# Substitutions in a three-layer contact: a minibinder against an actinomycete META domain-containing protein

The site considered here poses an awkward chemical problem. It is rich in glycine, offers only scattered nonpolar side chains, and is dotted with acidic groups, so a binder finds few deep greasy pockets and much exposed backbone. The target is a META domain-containing protein from Actinomycetes; the binder is a 72-residue minibinder. Structures and outcomes alike are computed, not measured: each change in binding reflects how a structure prediction model scores that variant's interface.

Target sequence: MRLLGVLMAGVGLSLAACGTEVQTGDSGGSDSGGSPVGKSYLSVKLTEDGKVKQLVPGTRIRLDFRDEGALGFHTGCNQLGGMISLAGGTVTMDAYGGTEIGCGAAKQAQDEWLGELLKARPTWKVEADTLTLTRGGTTLVLKDRKIVEPDLPIAGTKWTVDGVMSGEAVEHFYGLAPAYFTIEGERITGSTGCNAFEGPVTRTTTTLSVGALAMTLVGCLGDTARLDGAVIGVLGSPLTYSIDYNRLELRTADGKRGLNLIAKK

Starting binder sequence: MSKETRKIVKAIARQLGMEGFEIDENGNMVYKFLDILRIFKEDKDGNVEVEILKKKGDKYELIEVQKIKIYR

This is the structural model for those sequences.
Amino acid sequence: MRLLGVLMAGVGLSLAACGTEVQTGDSGGSDSGGSPVGKSYLSVKLTEDGKVKQLVPGTRIRLDFRDEGALGFHTGCNQLGGMISLAGGTVTMDAYGGTEIGCGAAKQAQDEWLGELLKARPTWKVEADTLTLTRGGTTLVLKDRKIVEPDLPIAGTKWTVDGVMSGEAVEHFYGLAPAYFTIEGERITGSTGCNAFEGPVTRTTTTLSVGALAMTLVGCLGDTARLDGAVIGVLGSPLTYSIDYNRLELRTADGKRGLNLIAKK
Amino acid sequence: MSKETRKIVKAIARQLGMEGFEIDENGNMVYKFLDILRIFKEDKDGNVEVEILKKKGDKYELIEVQKIKIYR
Repeated sequence: MRLLGVLMAGVGLSLAACGTEVQTGDSGGSDSGGSPVGKSYLSVKLTEDGKVKQLVPGTRIRLDFRDEGALGFHTGCNQLGGMISLAGGTVTMDAYGGTEIGCGAAKQAQDEWLGELLKARPTWKVEADTLTLTRGGTTLVLKDRKIVEPDLPIAGTKWTVDGVMSGEAVEHFYGLAPAYFTIEGERITGSTGCNAFEGPVTRTTTTLSVGALAMTLVGCLGDTARLDGAVIGVLGSPLTYSIDYNRLELRTADGKRGLNLIAKK
Repeated sequence: MSKETRKIVKAIARQLGMEGFEIDENGNMVYKFLDILRIFKEDKDGNVEVEILKKKGDKYELIEVQKIKIYR
């Protein structure tokens, strides 16, 4: 049970969406390029003193530039965050914080290295979908996450349950037959890890509504029964959803329950 | 909790979809979602202790304590 479970909250932009559209004159000047604010970036290249350096295997730097100067960042271990200024072409971050998950010395050192790089007042530049940070002999090149890792489509993807939210925490079920589903058109099919199911589904870009399910009636026990009940319970409610690359988050409309799901490549 | 620390905690929490914090009478950040209450308390070392409580009837029971380290 973790406060900072892997949650890329697909907090939808709550839009007063039918407001008047004003064409914004983009007058940012050619030498300033764009802004990273409101975007997420994934590392593609690290160079130190003219030589390409590799990150710890299995890791990748992610920077999330939010409104009001908030920056989220991580490399695949702890979730890190701080407040930044981008004024004058320089990242200014005086302090940051992070969770304390034990991931081994190499990954923890990489987290600290990234935080210290960002505190060292690197210059930044955005050109198209590329963000470059430079400090001394260090150059970190990143690309817009949506270019590098486009969201998978909710339909046609096999989504496997990775965690269950029950209003208190995310529970993971290890060693069980997987619960999963696929959406094709207006039908959802899958398994609770115990029972197979199928039925109608309707969706918008942010919501999912599953109708009555036809299911097998296998009796299951223990954690398998708990997972079965959790999956059926969540799917039986109106849902909101969000996707970040290969991760799907479902939440009941009342906010009390949910599923975290993952797709394999 | 200092203003600087609060802003850092908010930046981390937004990666987790937490917005709309309240400040309690002791200056702690408080986040209620469903039957879960999270209380963010700055400790004597300048880090943040996160108490996670679950509502049981009319009361909240502590179920977990986590820590956010602050790098200054």

In the starting model, binder helix 1 lies over target residues Gln79 to Met83 and Ala95 to Gly97, using Lys7, Ile8, Ala11, Ile12 and Gln15. Binder strand 5 pairs backbone to backbone with the target: Lys69 with Gly98, and Tyr71 with Tyr96. Each mutant below is compared with the template, meaning the best design so far.

## 1. K54R + R72K

This mutant is less likely to bind, by the model, so the template stays as it was. Lys54, on strand 4, has no steady target contact before or after substitution. Residue 72, in the loop after strand 5, keeps its backbone hydrogen bond to target Lys119 as either arginine or lysine. Both substitutions preserve positive charge, and the contacts do not explain the loss.

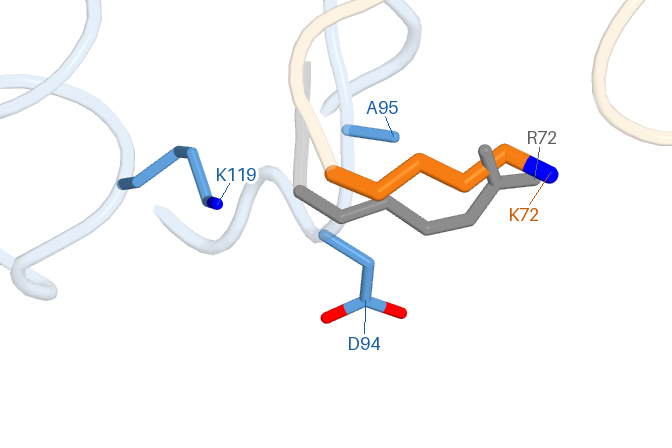
R72K on the binder, with the old side chain in gray, the new one in orange, and target residues Asp94, Ala95 and Lys119 in blue. Dashes in these pictures mark polar contacts in a single prediction; the text goes by what most predictions agree on, which may be fewer bonds.

## 2. F33L + I68T

By the model, this mutant is far less likely to bind, and neither substitution is kept. In the template, Phe33 on strand 2 has no steady target contact, while Ile68 on strand 5 only grazes Gly98. The mutant's predicted placement is too uncertain for its contacts to be read. Threonine is more polar than isoleucine, which may matter at position 68, but the pair cannot be separated.

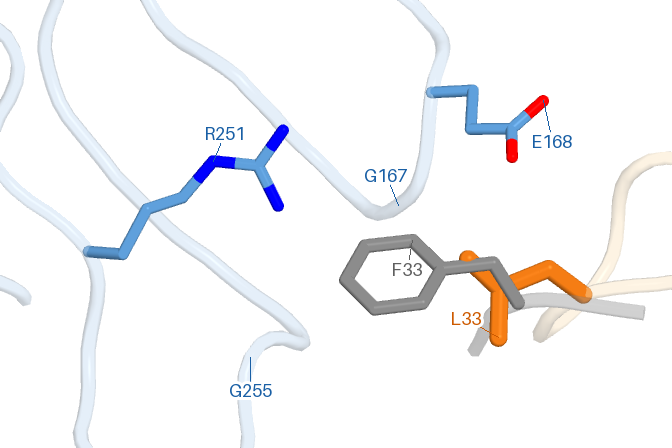
F33L on the binder, near target residues Gly167, Glu168, Arg251 and Gly255.

## 3. L16N + K67M

The model finds this mutant about as likely to bind as the template, which is retained. On helix 1, Leu16 gives up packing against target Leu7, and Asn16 instead hydrogen-bonds to Gln79. On strand 5, Met67 still packs against Glu100 and gains backbone pairing with it. Nearby, Gln15 swaps its bond to Gln79 for one to the backbone of Leu80. One plausible reading is that a polar contact offsets a lost nonpolar one.

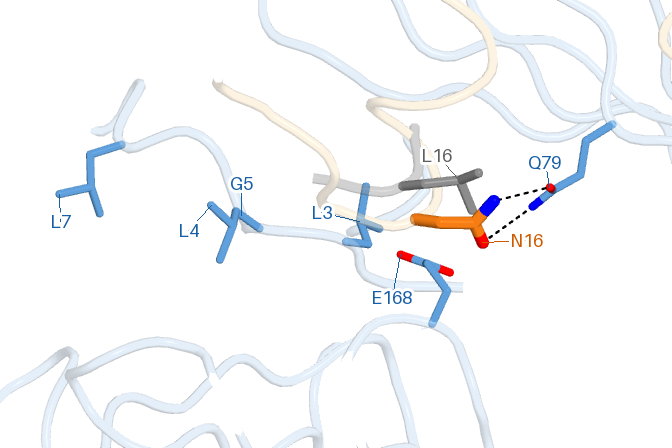
L16N on the binder, with target residues Leu3, Leu4, Gly5, Leu7, Gln79 and Glu168.

## 4. T5V + Q15A

Here the mutant is more likely to bind, by the model, and both substitutions enter the template. Residue 5, on helix 1, lacks a steady target contact either way. Gln15 had packed on Gly72 and hydrogen-bonded to Gln79; Ala15 simply packs on Gln79, in a shifted pose. A small nonpolar side chain may sit there without the cost of burying a polar amide, though the two substitutions were not tested apart.

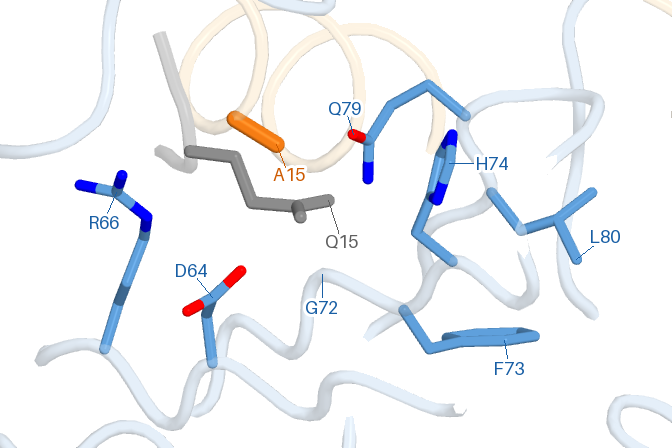
Q15A on the binder, with target residues Asp64, Arg66, Gly72, Phe73, His74, Gln79 and Leu80.

## 5. G20N

With this single substitution, the mutant is neither more nor less likely to bind, to any clear degree, by the model. It is not carried forward. Gly20, in the loop after helix 1, lightly touches Glu168, and Asn20 makes no steady contact. The position probably lies too far to the side for a modest polar group to matter.

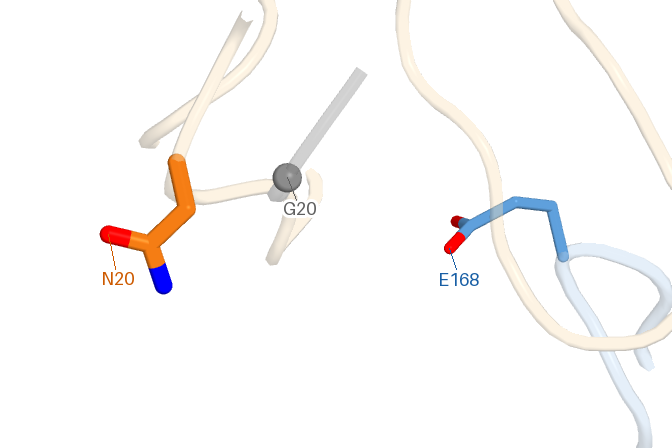
G20N on the binder, near target residue Glu168.

## 6. Y31R + I70V

Predicted binding is about as likely as before, and the template does not change. On strand 2, the Tyr31 side chain hydrogen-bonds to the backbone of Glu168 and Ala169 and packs on both. Arg31 loses the hydrogen bonds but keeps the packing. Residue 70, on strand 5, brushes Tyr96 and Gly97 in either form. Arginine's positive charge beside Glu168 may compensate for what tyrosine supplied.

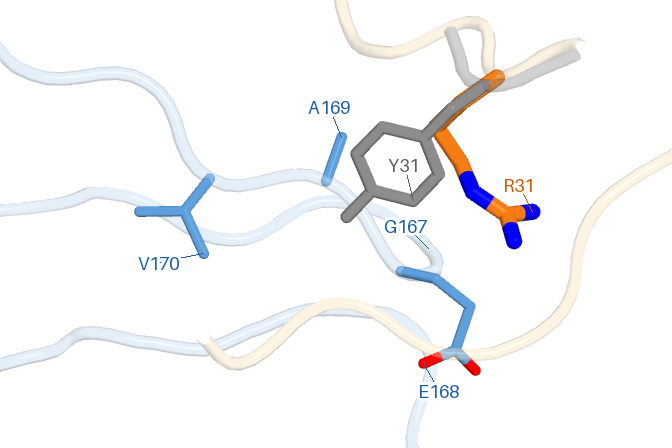
Y31R on the binder, with target residues Gly167, Glu168, Ala169 and Val170.

## 7. F33S + L34G

The model rates this mutant more likely to bind, and both substitutions join the template. In the current pose, Phe33 packs broadly, on Met165, Ser166, Ala169, Val170 and Glu171, and Leu34 packs on Glu171. Ser33 replaces that with a side-chain hydrogen bond to the backbone of Val170, while Gly34 merely skims Glu171. The pose shifts, Ile12 reaches Gln79, and Lys67 pairs with the Glu100 backbone. A small polar residue may suit this exposed backbone better than a large greasy one, but the credit is shared.

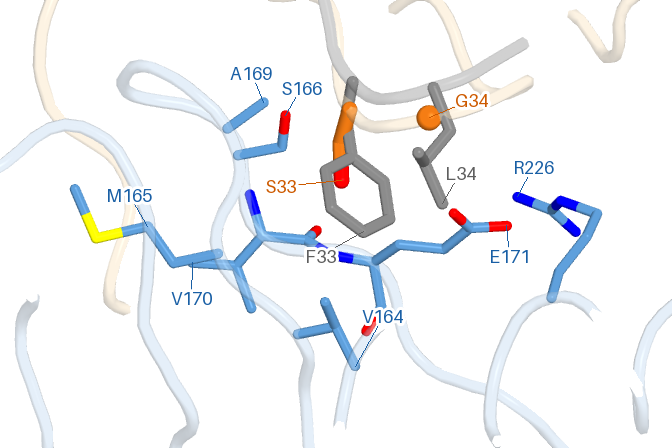
F33S and L34G on the binder, with target residues Val164, Met165, Ser166, Ala169, Val170, Glu171 and Arg226.

## 8. K54F

Replacing Lys54 leaves the mutant about as likely to bind, by the model, and the template stands. Neither lysine nor phenylalanine touches the target steadily from strand 4. Elsewhere, the pose shifts: Ser33 moves its hydrogen bond from the backbone of Val170 to that of Glu168, and Ile12 loses packing on Gln79 and Leu80. An aromatic ring probably adds little where it has no target surface to meet.

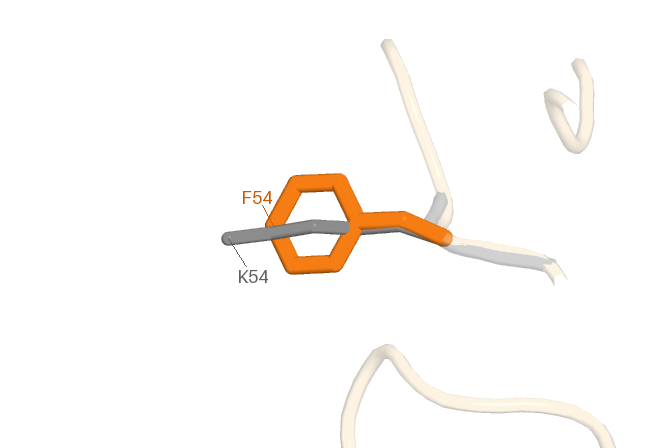
K54F on the binder, with the old binder laid onto the new pose and no target residue close enough to be drawn.

## 9. E19Q + I70M

No clear change in the likelihood of binding appears in the model, so neither substitution is kept. Glu19, in the loop after helix 1, grazes Glu168 and Ala169; Gln19 packs on Val170. Met70 packs on Gly97, where Ile70 barely reached. Against these gains, Ala11 no longer packs on Gly81, nor Arg14 on Arg66. New contacts at the edge may be balanced by losses along the helix.

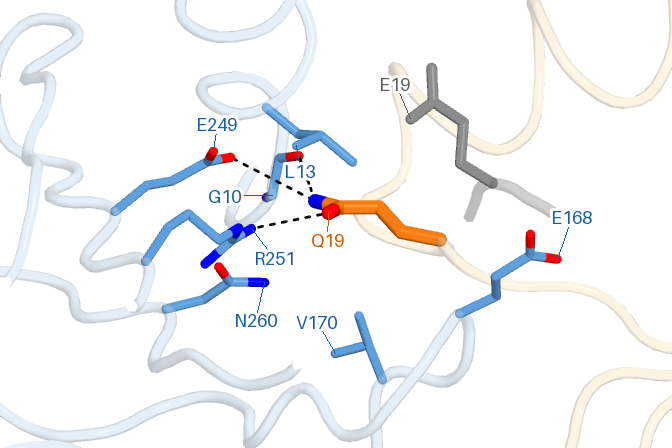
E19Q on the binder, with target residues Gly10, Leu13, Glu168, Val170, Glu249, Arg251 and Asn260.

## 10. A15T + Y31H

This mutant is much less likely to bind, by the model, and the template is unchanged. Ala15 packs on Gln79, whereas Thr15 only skims Gly72 and Gln79. Tyr31 and His31 both make slight contact around Glu168. Leu16 also loses its packing on Gln79, and Lys67 its backbone pairing with Glu100. Threonine's branched side chain may fit poorly beside Gln79, although the histidine could share the blame.

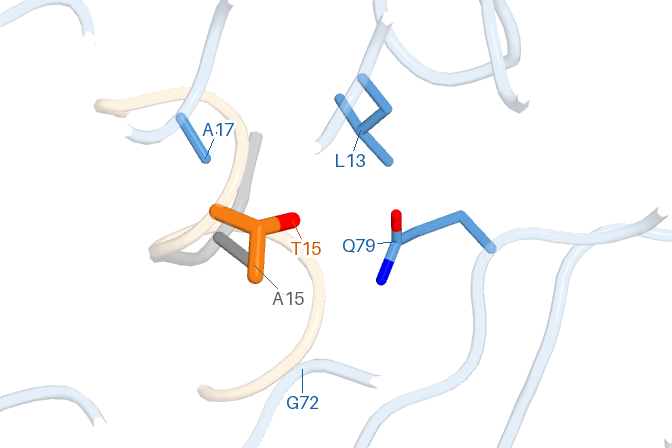
A15T on the binder, with the old binder laid onto the new pose and target residues Leu13, Ala17, Gly72 and Gln79.

## 11. Y71M + R72W

The paired mutant is less likely to bind, by the model, and is set aside. Tyr71 pairs through its backbone with Tyr96 and packs on both Tyr96 and Glu112. Met71 retains the pairing and the Tyr96 contact but loses Glu112. Trp72 adds packing on Ala95 and keeps the backbone bond to Lys119. Methionine lacks tyrosine's polar aromatic ring, which may count here, but this test cannot separate positions 71 and 72.

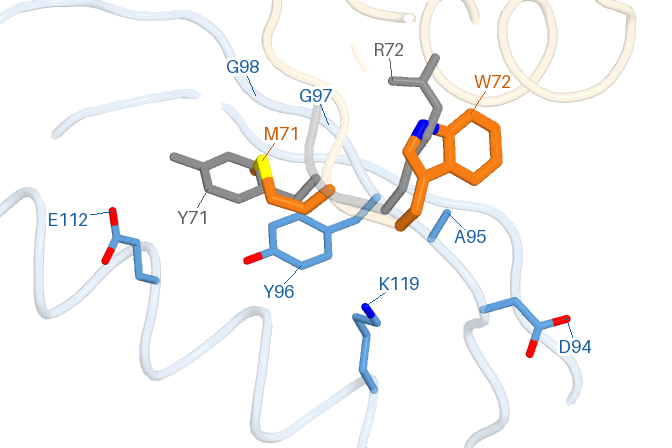
Y71M and R72W on the binder, with target residues Asp94, Ala95, Tyr96, Gly97, Gly98, Glu112 and Lys119.

## 12. R72N

Alone, this substitution makes the mutant less likely to bind, by the model, and Arg72 remains. Asn72 still forms the backbone hydrogen bond to Lys119, so that bond cannot account for the difference. Ile12, on the distant helix 1, loses packing on Gln79 and Leu80. Asparagine is shorter and uncharged, which may suit this acidic site less well than arginine.

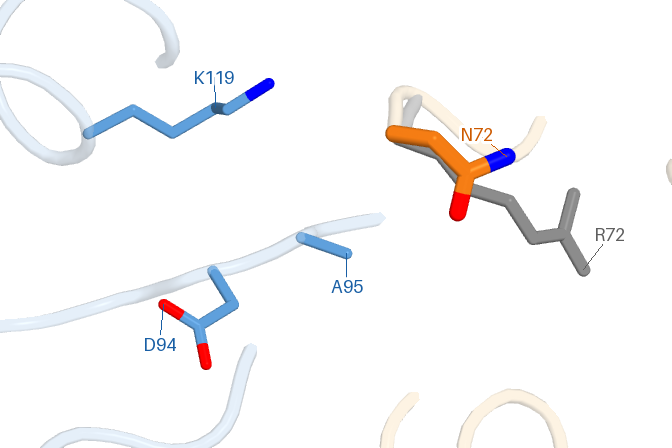
R72N on the binder, with target residues Asp94, Ala95 and Lys119.

## 13. A11V

The mutant is more likely to bind, by the model, and Val11 enters the template. Because this substitution stands alone, the gain belongs to it. Ala11 packs on Gly81 from helix 1; Val11 holds that contact and adds Ala70. Ile12 loses packing on Gly81, and Arg14 loses its salt bridge with Asp67, yet the balance is favorable. A slightly larger nonpolar side chain probably covers this shallow surface better.

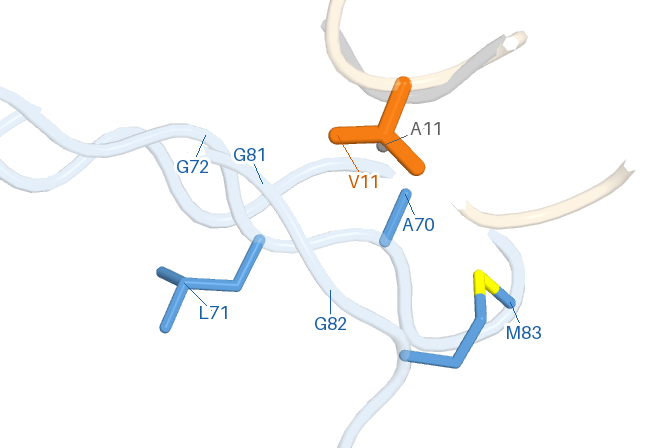
A11V on the binder, with target residues Ala70, Leu71, Gly72, Gly81, Gly82 and Met83.

## 14. V11F + K67Y

Binding becomes far less likely, by the model, and both substitutions are dropped. Phe11 packs on more of the target than Val11 does, reaching Arg66, Ala70, Leu71, Gly72 and Gly81. Tyr67 keeps both the backbone pairing and the packing at Glu100. More contacts therefore do not mean a better prediction. Phenylalanine may be too bulky for this shallow spot, but it was not tried without K67Y.

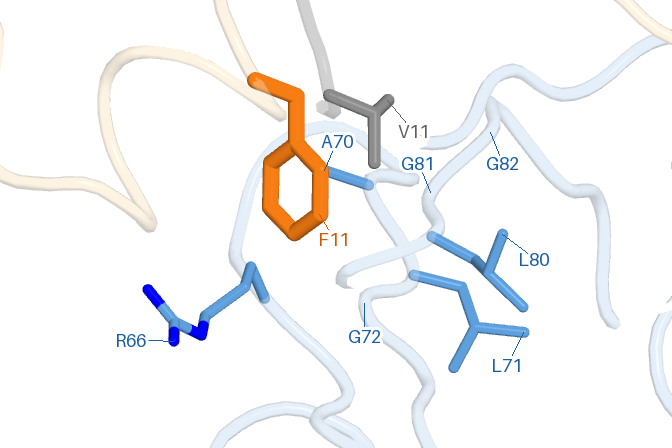
V11F on the binder, with target residues Arg66, Ala70, Leu71, Gly72, Leu80, Gly81 and Gly82.

## 15. S33R

The model sees the mutant as about equally likely to bind, and Ser33 is retained. Arg33 gives up the side-chain hydrogen bond to the Val170 backbone and packs on Glu168 instead. Attraction between opposite charges may make up for the lost bond.

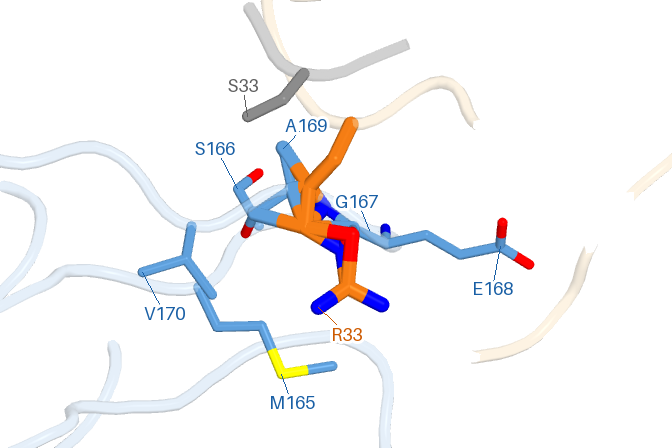
S33R on the binder, with target residues Met165, Ser166, Gly167, Glu168, Ala169 and Val170.

## 16. E19H + I68M

Again by the model, binding is about as likely as with the template, which is kept. His19 packs on Glu168, which Glu19 only grazed. Met68 touches Gly98 and Thr99 as lightly as Ile68 touched Gly97 and Gly98. Removing a negative charge near Glu168 might have been expected to help, but no clear benefit shows.

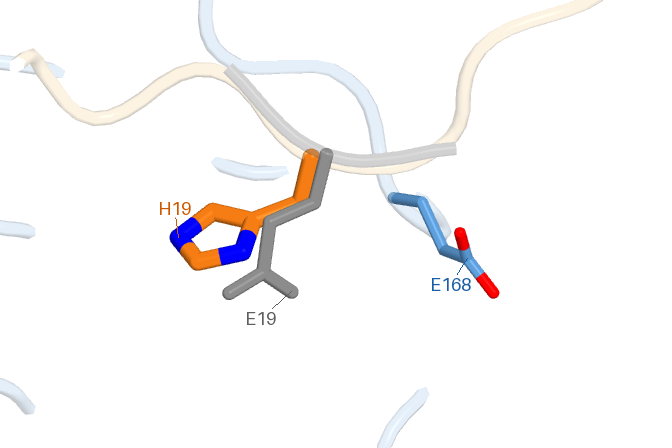
E19H on the binder, near target residue Glu168.

## 17. A15S + K67M

This mutant is also about as likely to bind, by the model, so Ala15 and Lys67 stay. Ser15 hydrogen-bonds to Arg66 and Gln79 while still packing on Gln79, and the Val11 backbone gains a bond to Arg66. Met67 preserves both contacts with Glu100. The new polar contacts may be offset by the cost of drawing those groups away from water.

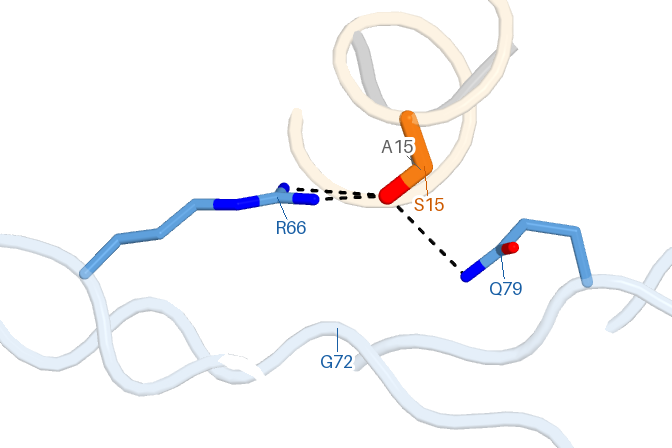
A15S on the binder, with target residues Arg66, Gly72 and Gln79.

## The final design

The best design carries T5V, A11V, Q15A, F33S and L34G, and the model rates it far more likely to bind than the starting sequence.

Final binder sequence: MSKEVRKIVKVIARALGMEGFEIDENGNMVYKSGDILRIFKEDKDGNVEVEILKKKGDKYELIEVQKIKIYR

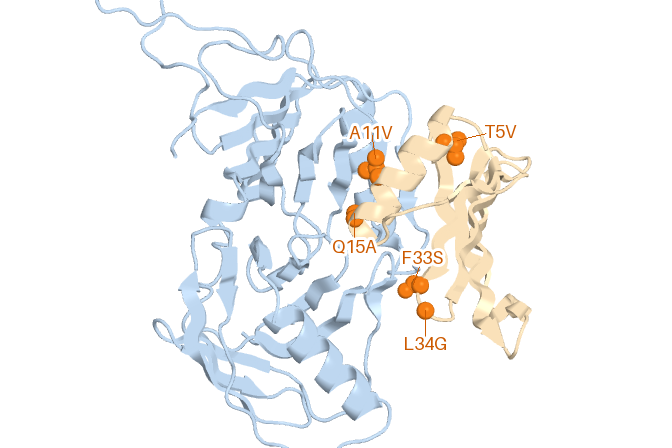
The whole final complex, with the target in pale blue, the binder in pale orange, and the side chains that differ from the start as orange spheres.

## What this target wants from a binder

The predictions favor a helix with modest nonpolar side chains over the glycine-rich surface. Position 11 offers the clearest lesson: valine improves on alanine, while phenylalanine appears in a much weaker pair. At position 15, alanine is the preferred choice; serine is tolerated alongside K67M, and threonine is best avoided, though it was tested only with Y31H. Ile8 and Ile12 supply further nonpolar contact, and Lys7 packs on Met83, but none of these three was varied.

On strand 5, backbone pairing with Tyr96, Gly98 and Glu100 runs through Tyr71, Lys69 and Lys67. Tyr71 also reaches Glu112, and is worth keeping, although its only replacement came with R72W. Position 67 accepts methionine. Arg72 is favored: asparagine alone weakens the prediction, and lysine and tryptophan do no better in their pairs, even though the backbone bond to Lys119 survives every time.

Near Glu168 and Val170, position 33 accepts serine or arginine, and the bulky Phe33 and Leu34 are better replaced together by serine and glycine. Positions 19, 20 and 54 offer little leverage when changed as they were here. Above all, the predictions advise against filling this shallow site with bulk, or judging a substitution by how many contacts it gains.